Researcher: The target is a two-component response regulator from Paracoccaceae, possibly a single domain: MTFSDLSVLHVEDEIIVAIETASVLADLGFGSVRVAHTLKSAESLVLAERFDVALLDVNLGNGERTIELGIALRERGTHVIFASGYNKCELGERLQSFDFIEKPLSRSDIEEVIHDILTARMSA

The starting nanobody, numbered sequentially: QVQLAESGGGLVQPGGSLRLSCSASGGNFGNFLMGWYRQAPGKQRELVASIFLRSPSTTNYADSVKGRFTISRDNVEKRVYLEMNNLKPEDTAVYYCNAVTLRDDYWGQGTQVTVSS

Folding the sequences together gives this model.
């Protein structure tokens, strides 16, 4: 397996934001970038495919939240990163151990979180 | 599958310099955290330096080598280098190239560096 086989799921209800973020993820070198705009479509993708990374907007525009999806993904071995326009207090106690990016997302924010994940793996 | 190969080791006098090279094949070189480890006889393998392949690159060094060693990369040639200056007997070890991805770890076979009069 090459690292170009690595896959990422991005869940984001704003289509233009999702396209921009997907382009950043592809430029970072992920071989598969899948985008879901709703919790239902995200769940369908997770049932059909395995992902190495999930970049999940916590709050979707329809009032749904990706928190339970993220917990389930991490239990399966996916590196989960939550994105939110608000501070981590919205994530609750169960979620304080997750990687987190405050929106708006930038390339450097994503690179820093990936670097942190890789650094933890290198130290282990 | 990524394969790593080290070169550039050898025997050198104290105060001398060496440049290690690590070639990577079988993967997309630009998305790894790459590092050099070393293992002296009877000791545990220790991290010497690492480089994250973003623009600009982020580097880290063990305290014992700061100011003497420099890690760098060449994305075109798919190589990572360790320039070692002002070498000391305590730098004597087998040096290993390492690459960490979000899924897997890869290791080279190692190259011997010996610093002795």
């Amino acid at each position: 397996m090459t690292f170009s086989d690595l896959s990422v799921l991005h869940v984001e209800d704003e289509i233009i934001v999702a396209i921009e973020t997907a382009s950043v993820l592809a430029d970072l070198g992920f071989g598969s970038v899948r985008v879901a705009h709703t919790l239902k479509s995200a769940e369908s993708l997770v049932l059909a495919e395995r992902f190495d990374v999930a970049l999940l907007d916590v709050n979707l525009g329809n009032g749904e939240r990706t928190i339970e999806l993220g917990i389930a993904l991490r239990e399966r071995g996916t590196h989960v990163i939550f994105a939110s326009g608000y501070n981590k207090c919205e994530l609750g106690e169960r979620l304080q151990s997750f990687d987190f990016i405050e929106k708006p997302l930038s390339r450097s924010d994503i690179e820093e979180v990936i670097h942190d994940i890789l650094t933890a793996r290198m130290s282990a | 599958q990524v394969q790593l190969a080290e070169s550039g080791g050898g025997l050198v006098q104290p105060g001398g310099s060496l440049r290690l090279s690590c070639s990577a094949s079988g993967g997309n070189f630009g998305n790894f955290l790459m590092g050099w480890y070393r293992q002296a006889p009877g000791k545990q393998r220790e991290l010497v330096a690492s480089i994250f392949l973003r623009s600009p690159s982020t580097t880290n060094y063990a305290d014992s080598v700061k100011g003497r060693f420099t890690i760098s990369r060449d994305n075109v040639e798919k190589r990572v280098y360790l320039e070692m200056n002002n070498l000391k007997p305590e730098d004597t070890a087998v040096y290993y190239c390492n690459a960490v991805t979000l899924r897997d770890d890869y290791w080279g076979q190692g190259t011997q560096v010996t610093v002795s009069s």

Modeller: All structures and changes in binding here are predicted, not measured.

Researcher: The first candidate swaps binder residues G30→D and R54→L. G30, in CDR1, has no steady partner; R54, in CDR2, forms a salt bridge with target E111.

Modeller: The modelled interaction gets stronger, making this the current lead. D30 finds no steady partner, while L54 rests against target L28. Hydrophobic contact may outweigh the lost bridge, but neither swap is isolated.

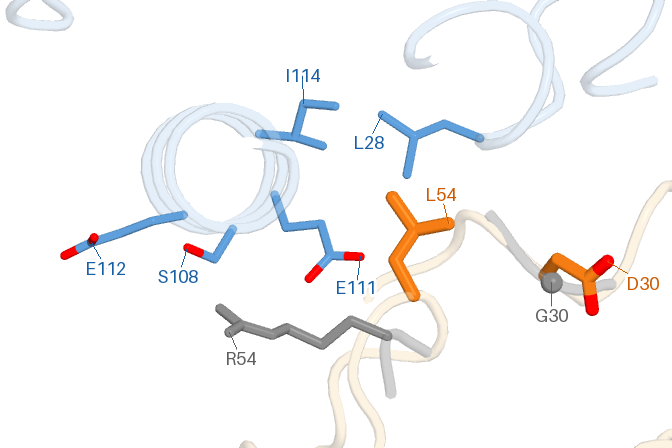
R54→L and G30→D near target L28 and E111, with old side chains gray, new ones orange and target residues blue. In every panel, a dashed line is a polar contact in that particular model; the text follows the consensus of the predictions, so the two can differ.

Researcher: What about L53→S in CDR2? That leucine has no consistent target contact.

Modeller: It is a poorer predicted binder, with no reliable placement on the target. The contacts don't explain why.

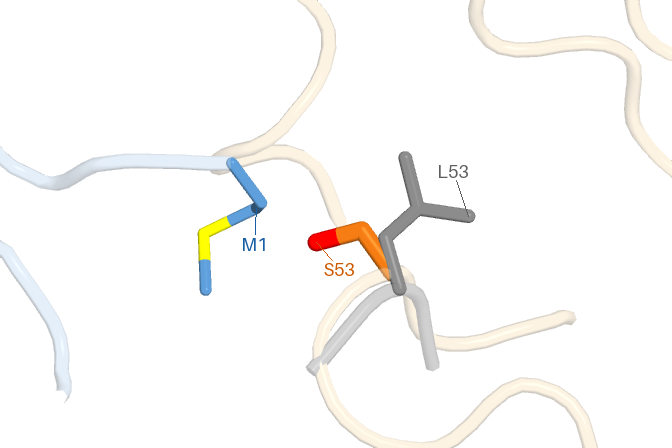
L53→S beside target M1.

Researcher: Next come N31→Y, S50→L and L102→W. N31 touches target F3, and S50 grazes M122. L102, in CDR3, nestles among target L6, F30, H79, I117 and L118.

Modeller: The modelled interaction gets much weaker, and the arrangement is uncertain. Tryptophan may overfill that largely hydrophobic pocket, though the other swaps could contribute.

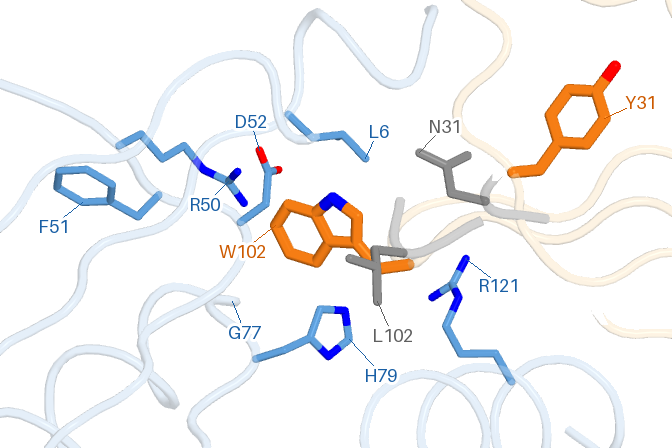
L102→W and N31→Y overlaid on the earlier pose, with target L6, H79 and R121.

Researcher: And F52→G, L54→D and D105→N? F52 covers target E111, I114, H115 and L118, L54 meets L28, and D105 brushes R121.

Modeller: This is a poorer predicted binder, and it docks differently. D54 touches target K40 and S41 and hydrogen-bonds to S44, which G52 skims; N105 has no steady partner. Losing the aromatic ring may release the original helical site.

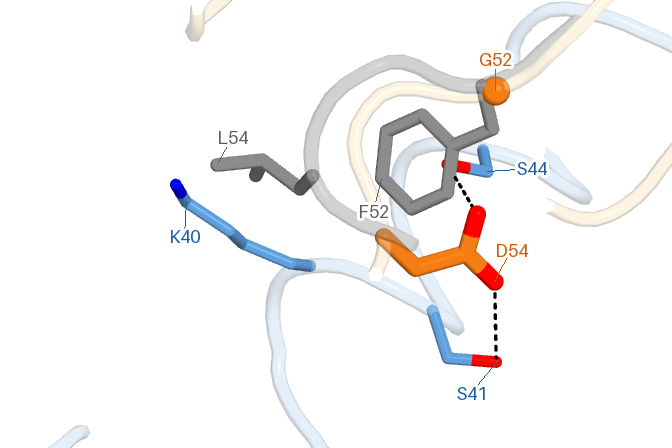
L54→D and F52→G in the new pose, with target K40, S41 and S44.

Researcher: How about L33→N, L54→Y and T58→L? L33 lies against target L118, T119 and M122, L54 against L28, and T58 against H115.

Modeller: The modelled interaction gets far weaker. With no trustworthy pose, the cause remains unclear.

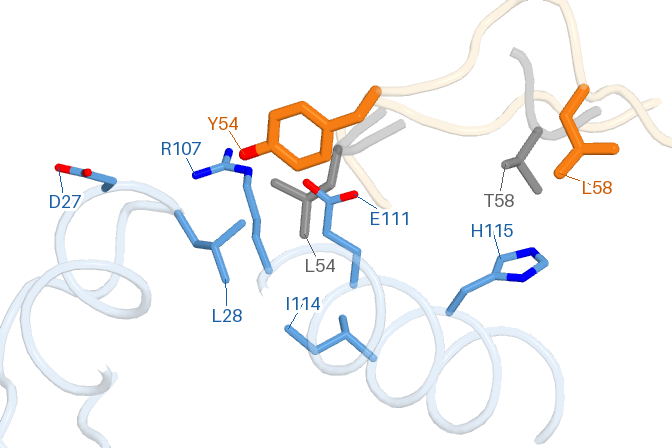
L54→Y and T58→L overlaid on the earlier pose, near target L28, E111 and H115.

Researcher: Take L33→A, N98→R and T101→N. L33 has those same contacts. In CDR3, N98 grazes target M122, and T101's backbone bonds to target R121.

Modeller: That gives a better predicted binder, which becomes the current lead. The pose shifts: A33 only skims target M122, and binder F52 reaches T119 and M122. N101 keeps the backbone bond, while R98 hydrogen-bonds to the backbone of target R121 and M122. Arginine's reach plausibly suits this helix end, though the swaps share the credit.

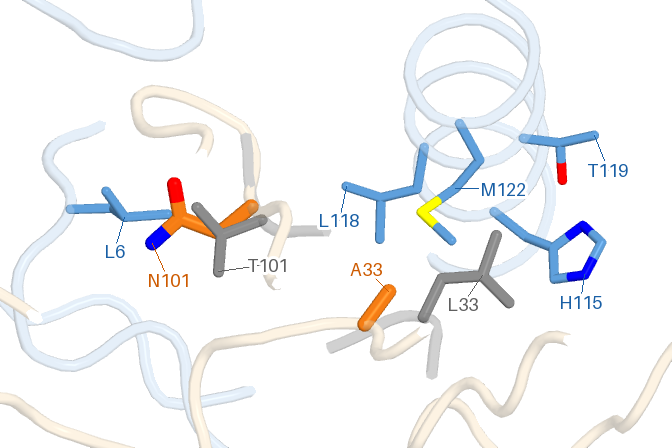
L33→A and T101→N with target L6, L118, T119 and M122.

Researcher: What does R103→L do? This CDR3 arginine touches target L6, bonds to D5's backbone and forms a salt bridge with D52.

Modeller: The modelled interaction gets much weaker, and no dependable pose emerges. Leucine offers neither charge nor side-chain hydrogen bonds, so it probably suits this acidic patch badly.

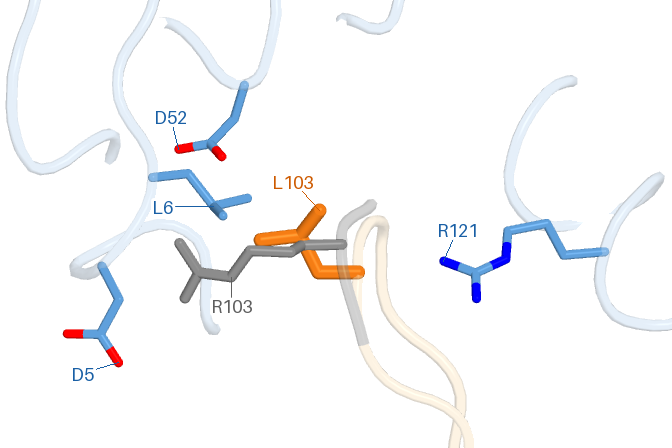
R103→L with target D5, L6, D52 and R121.

Researcher: And L53→F? The leucine now brushes target M1.

Modeller: It is a poorer predicted binder. F53 reaches target L118, but binder N28 loses its hydrogen bond to target S4. The ring may disturb neighbouring CDR1.

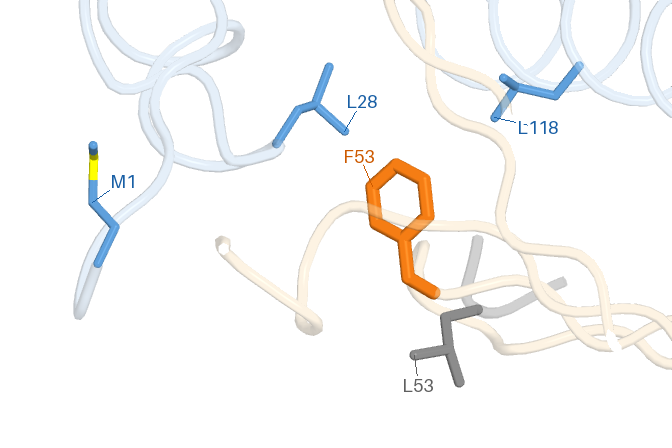
L53→F with target M1, L28 and L118.

Researcher: What about L54→K, where leucine now contacts target M1 and H115?

Modeller: The modelled interaction is essentially unchanged, so the current lead stays. K54 only grazes target M1, suggesting that leucine's contacts add little at this stage.

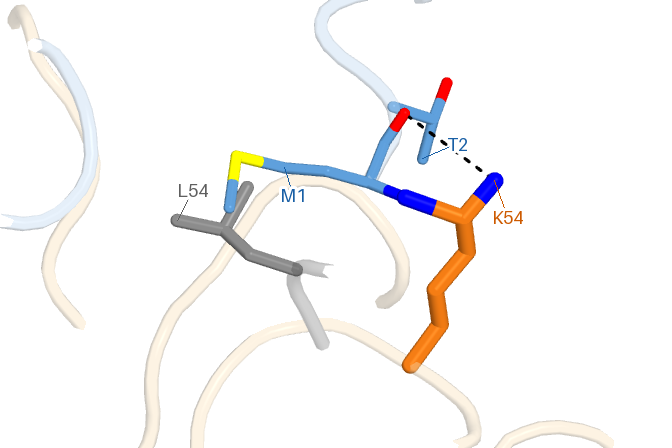
L54→K in the new pose, with target M1 and T2.

Researcher: Now N31→T, R98→L and N101→R. N31 hydrogen-bonds to target T2, F3 and D5, R98 to R121 and M122, and N101's backbone to R121.

Modeller: This is a far poorer predicted binder, without a credible pose. Disrupting polar contacts at both ends of the target chain is a plausible cause.

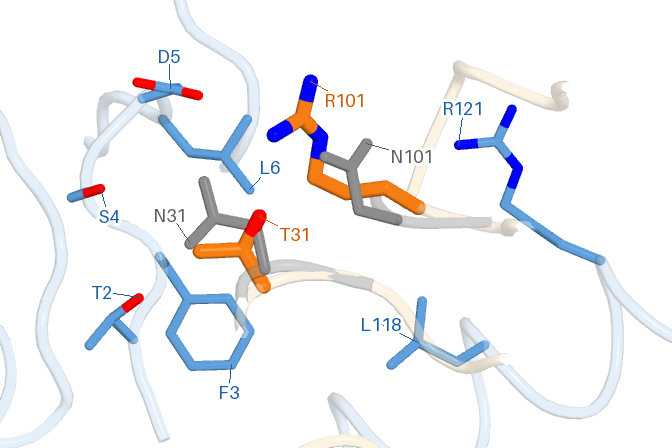
N31→T and N101→R overlaid on the earlier pose, with target T2, F3, D5 and R121.

Researcher: Suppose L53→S comes with R98→N. L53 skims target M1, and R98 holds the backbone of target R121 and M122.

Modeller: The modelled interaction gets weaker. S53 bonds to target M1 backbone to backbone, but N98 merely brushes M122, and binder L102 loses its bond to R121. Asparagine is probably too short to replace arginine.

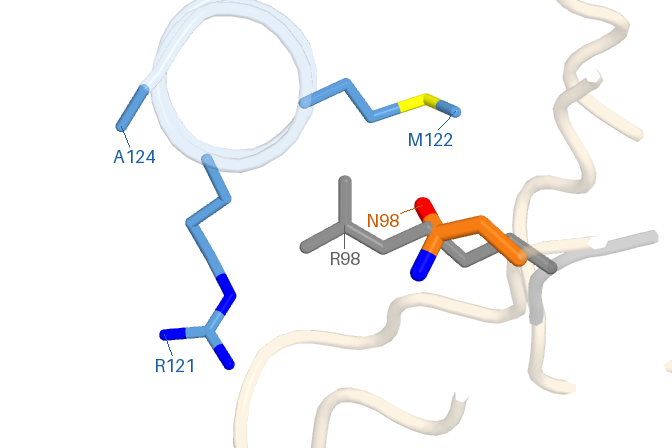
R98→N with target R121, M122 and A124.

Researcher: What about F32→Y in CDR1? The phenylalanine currently has no steady target contact.

Modeller: A better predicted binder results, and becomes the current lead. Y32 hardly reaches target M1, but binder N28 and N31 gain hydrogen bonds to target D5, so the benefit may be indirect. It comes despite binder R103 losing its salt bridge.

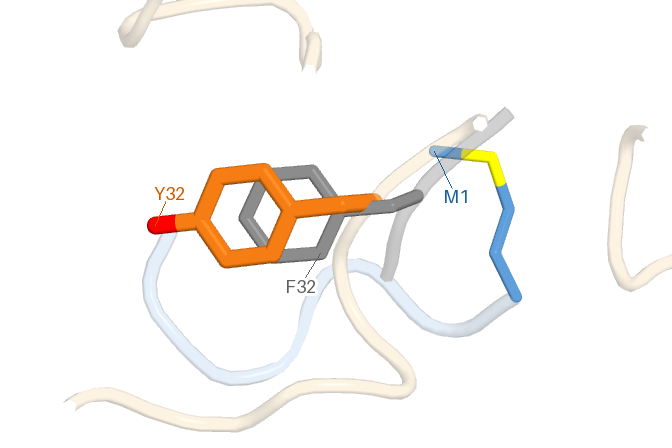
F32→Y beside target M1.

Researcher: Consider L53→S, R98→N and N101→D together. L53 now touches target M1 and bonds to its backbone; R98 still bonds to target R121 and M122, and N101 to R121.

Modeller: The modelled interaction gets far weaker. D101 keeps the backbone bond, but S53 and N98 only graze their partners, and CDR1 loses bonds to target T2 and S4. The target's two ends both seem less securely held.

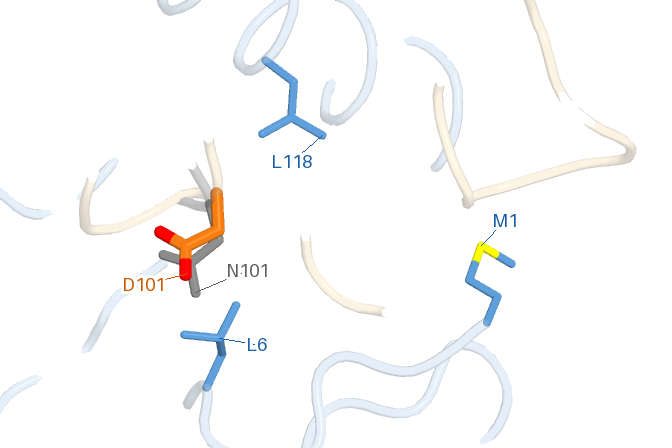
N101→D with target M1, L6 and L118.

Researcher: And L53→S alone, with leucine making those same contacts to target M1?

Modeller: This time it is a better predicted binder, and takes over as the current lead. S53 keeps the backbone bond, and binder L54 gains target F3 and I114. The smaller residue may let CDR2 settle closer. The same swap lost earlier, so its value apparently depends on the surrounding residues.

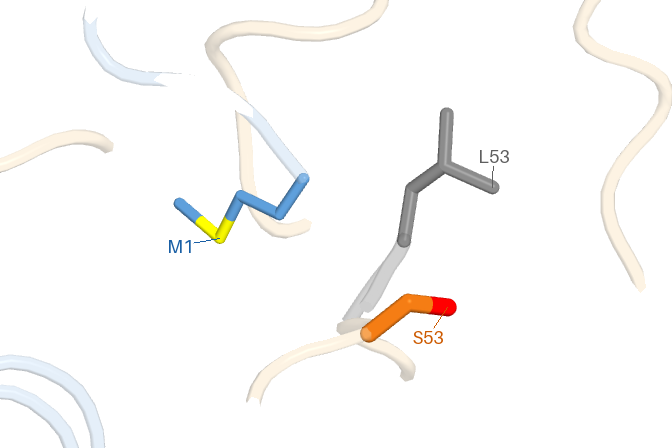
L53→S beside target M1.

Researcher: How do D30→V and L54→H fare? D30 bonds backbone to backbone with target T2; L54 sits against target F3, I114 and H115.

Modeller: The modelled interaction gets much weaker. V30 still bonds to target T2, but H54 contacts M1 instead, and binder N31 loses F3. Histidine may suit that hydrophobic patch less well, although valine could also unsettle CDR1.

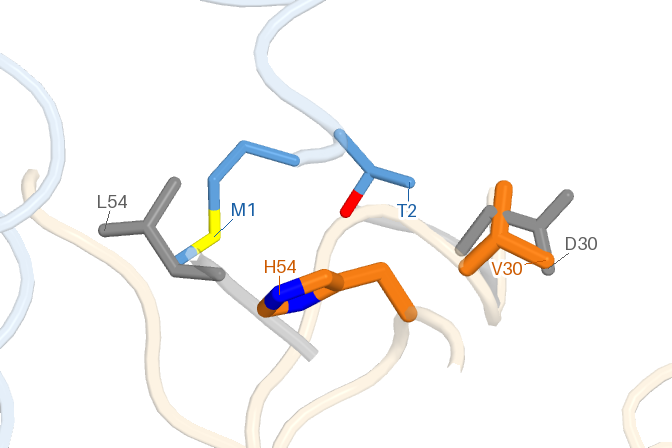
L54→H and D30→V in the new pose, with target M1 and T2.

Researcher: Next are R98→K, V100→W and L102→F. R98 bonds to the backbone of target R121 and A124, V100 touches R121 and M122, and L102 fills its pocket.

Modeller: It is a much poorer predicted binder, and its placement is unresolved. The added rings may crowd CDR3; lysine's own effect can't be separated.

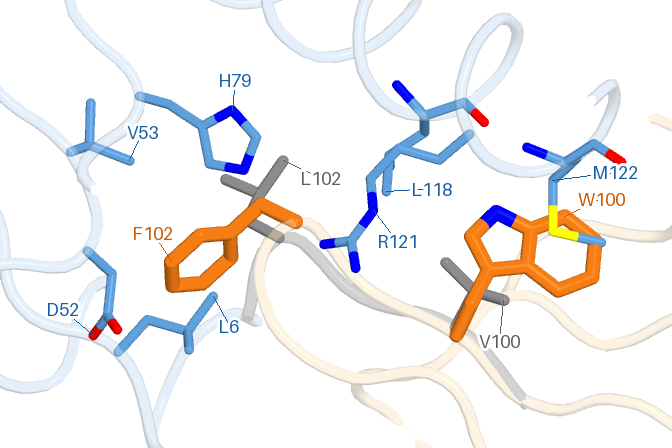
L102→F and V100→W overlaid on the earlier pose, with target L6, H79, R121 and M122.

Researcher: What about L102→Y alone? Besides filling the pocket, L102 bonds through its backbone to target H79 and R121.

Modeller: The modelled interaction gets far weaker. Y102 still occupies the pocket, reaching target F3 and V53, but both backbone bonds disappear. The larger side chain probably pushes the loop out of position.

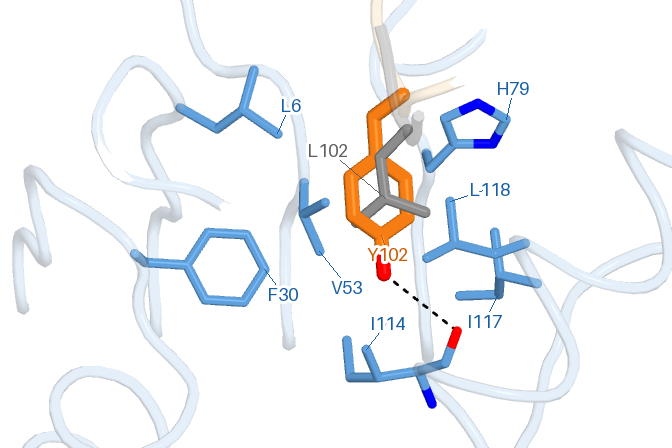
L102→Y among target L6, F30, V53, H79 and L118.

Researcher: And D30→G, S55→R and R98→T? D30 bonds to target T2, S55 in CDR2 skims E111, and R98 bonds to R121 and A124.

Modeller: This is a far poorer predicted binder. G30, R55 and T98 make only glancing contacts, and binder N28 and N31 lose bonds to target D5. Flexible glycine and short threonine may loosen the grip on both chain ends.

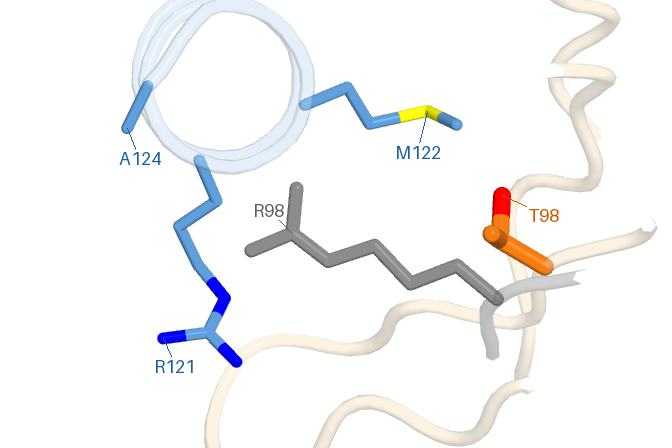
R98→T with target R121, M122 and A124.

Researcher: Which design comes out best overall?

Modeller: The one carrying G30→D, F32→Y, L33→A, L53→S, R54→L, N98→R and T101→N. It is a far better predicted binder than the start, with a confidently modelled interface: QVQLAESGGGLVQPGGSLRLSCSASGGNFDNYAMGWYRQAPGKQRELVASIFSLSPSTTNYADSVKGRFTISRDNVEKRVYLEMNNLKPEDTAVYYCRAVNLRDDYWGQGTQVTVSS

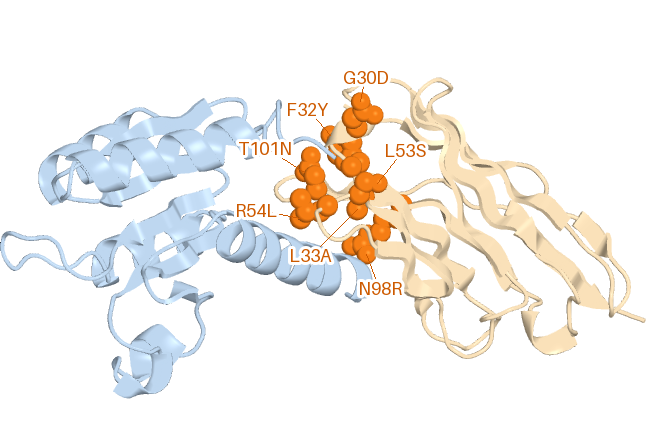
The final complex, with the target pale blue, the binder pale orange and changed side chains as orange spheres.

Researcher: So what does this target want from a binder?

Modeller: The predictions favor a hydrophobic core with polar anchors at both ends of the target chain. Binder L102 fills the pocket around target L6, F30 and I117. Binder F52 and L54 cover the helix face from target I114 to L118, and binder Y37 and V100 meet M122.

For anchors, they favor long hydrogen-bond donors: binder R103 near target D5, and binder R98 at the target's C-terminal backbone. Binder N28, D30 and N31 supply hydrogen bonds to the target's N-terminus, helped by tyrosine at 32 and, in this setting, serine at 53.

They argue against aromatics at binder positions 102 and 53, and leucine at 103. Replacing R98 or F52 also looks unfavorable, though those swaps appear only alongside others.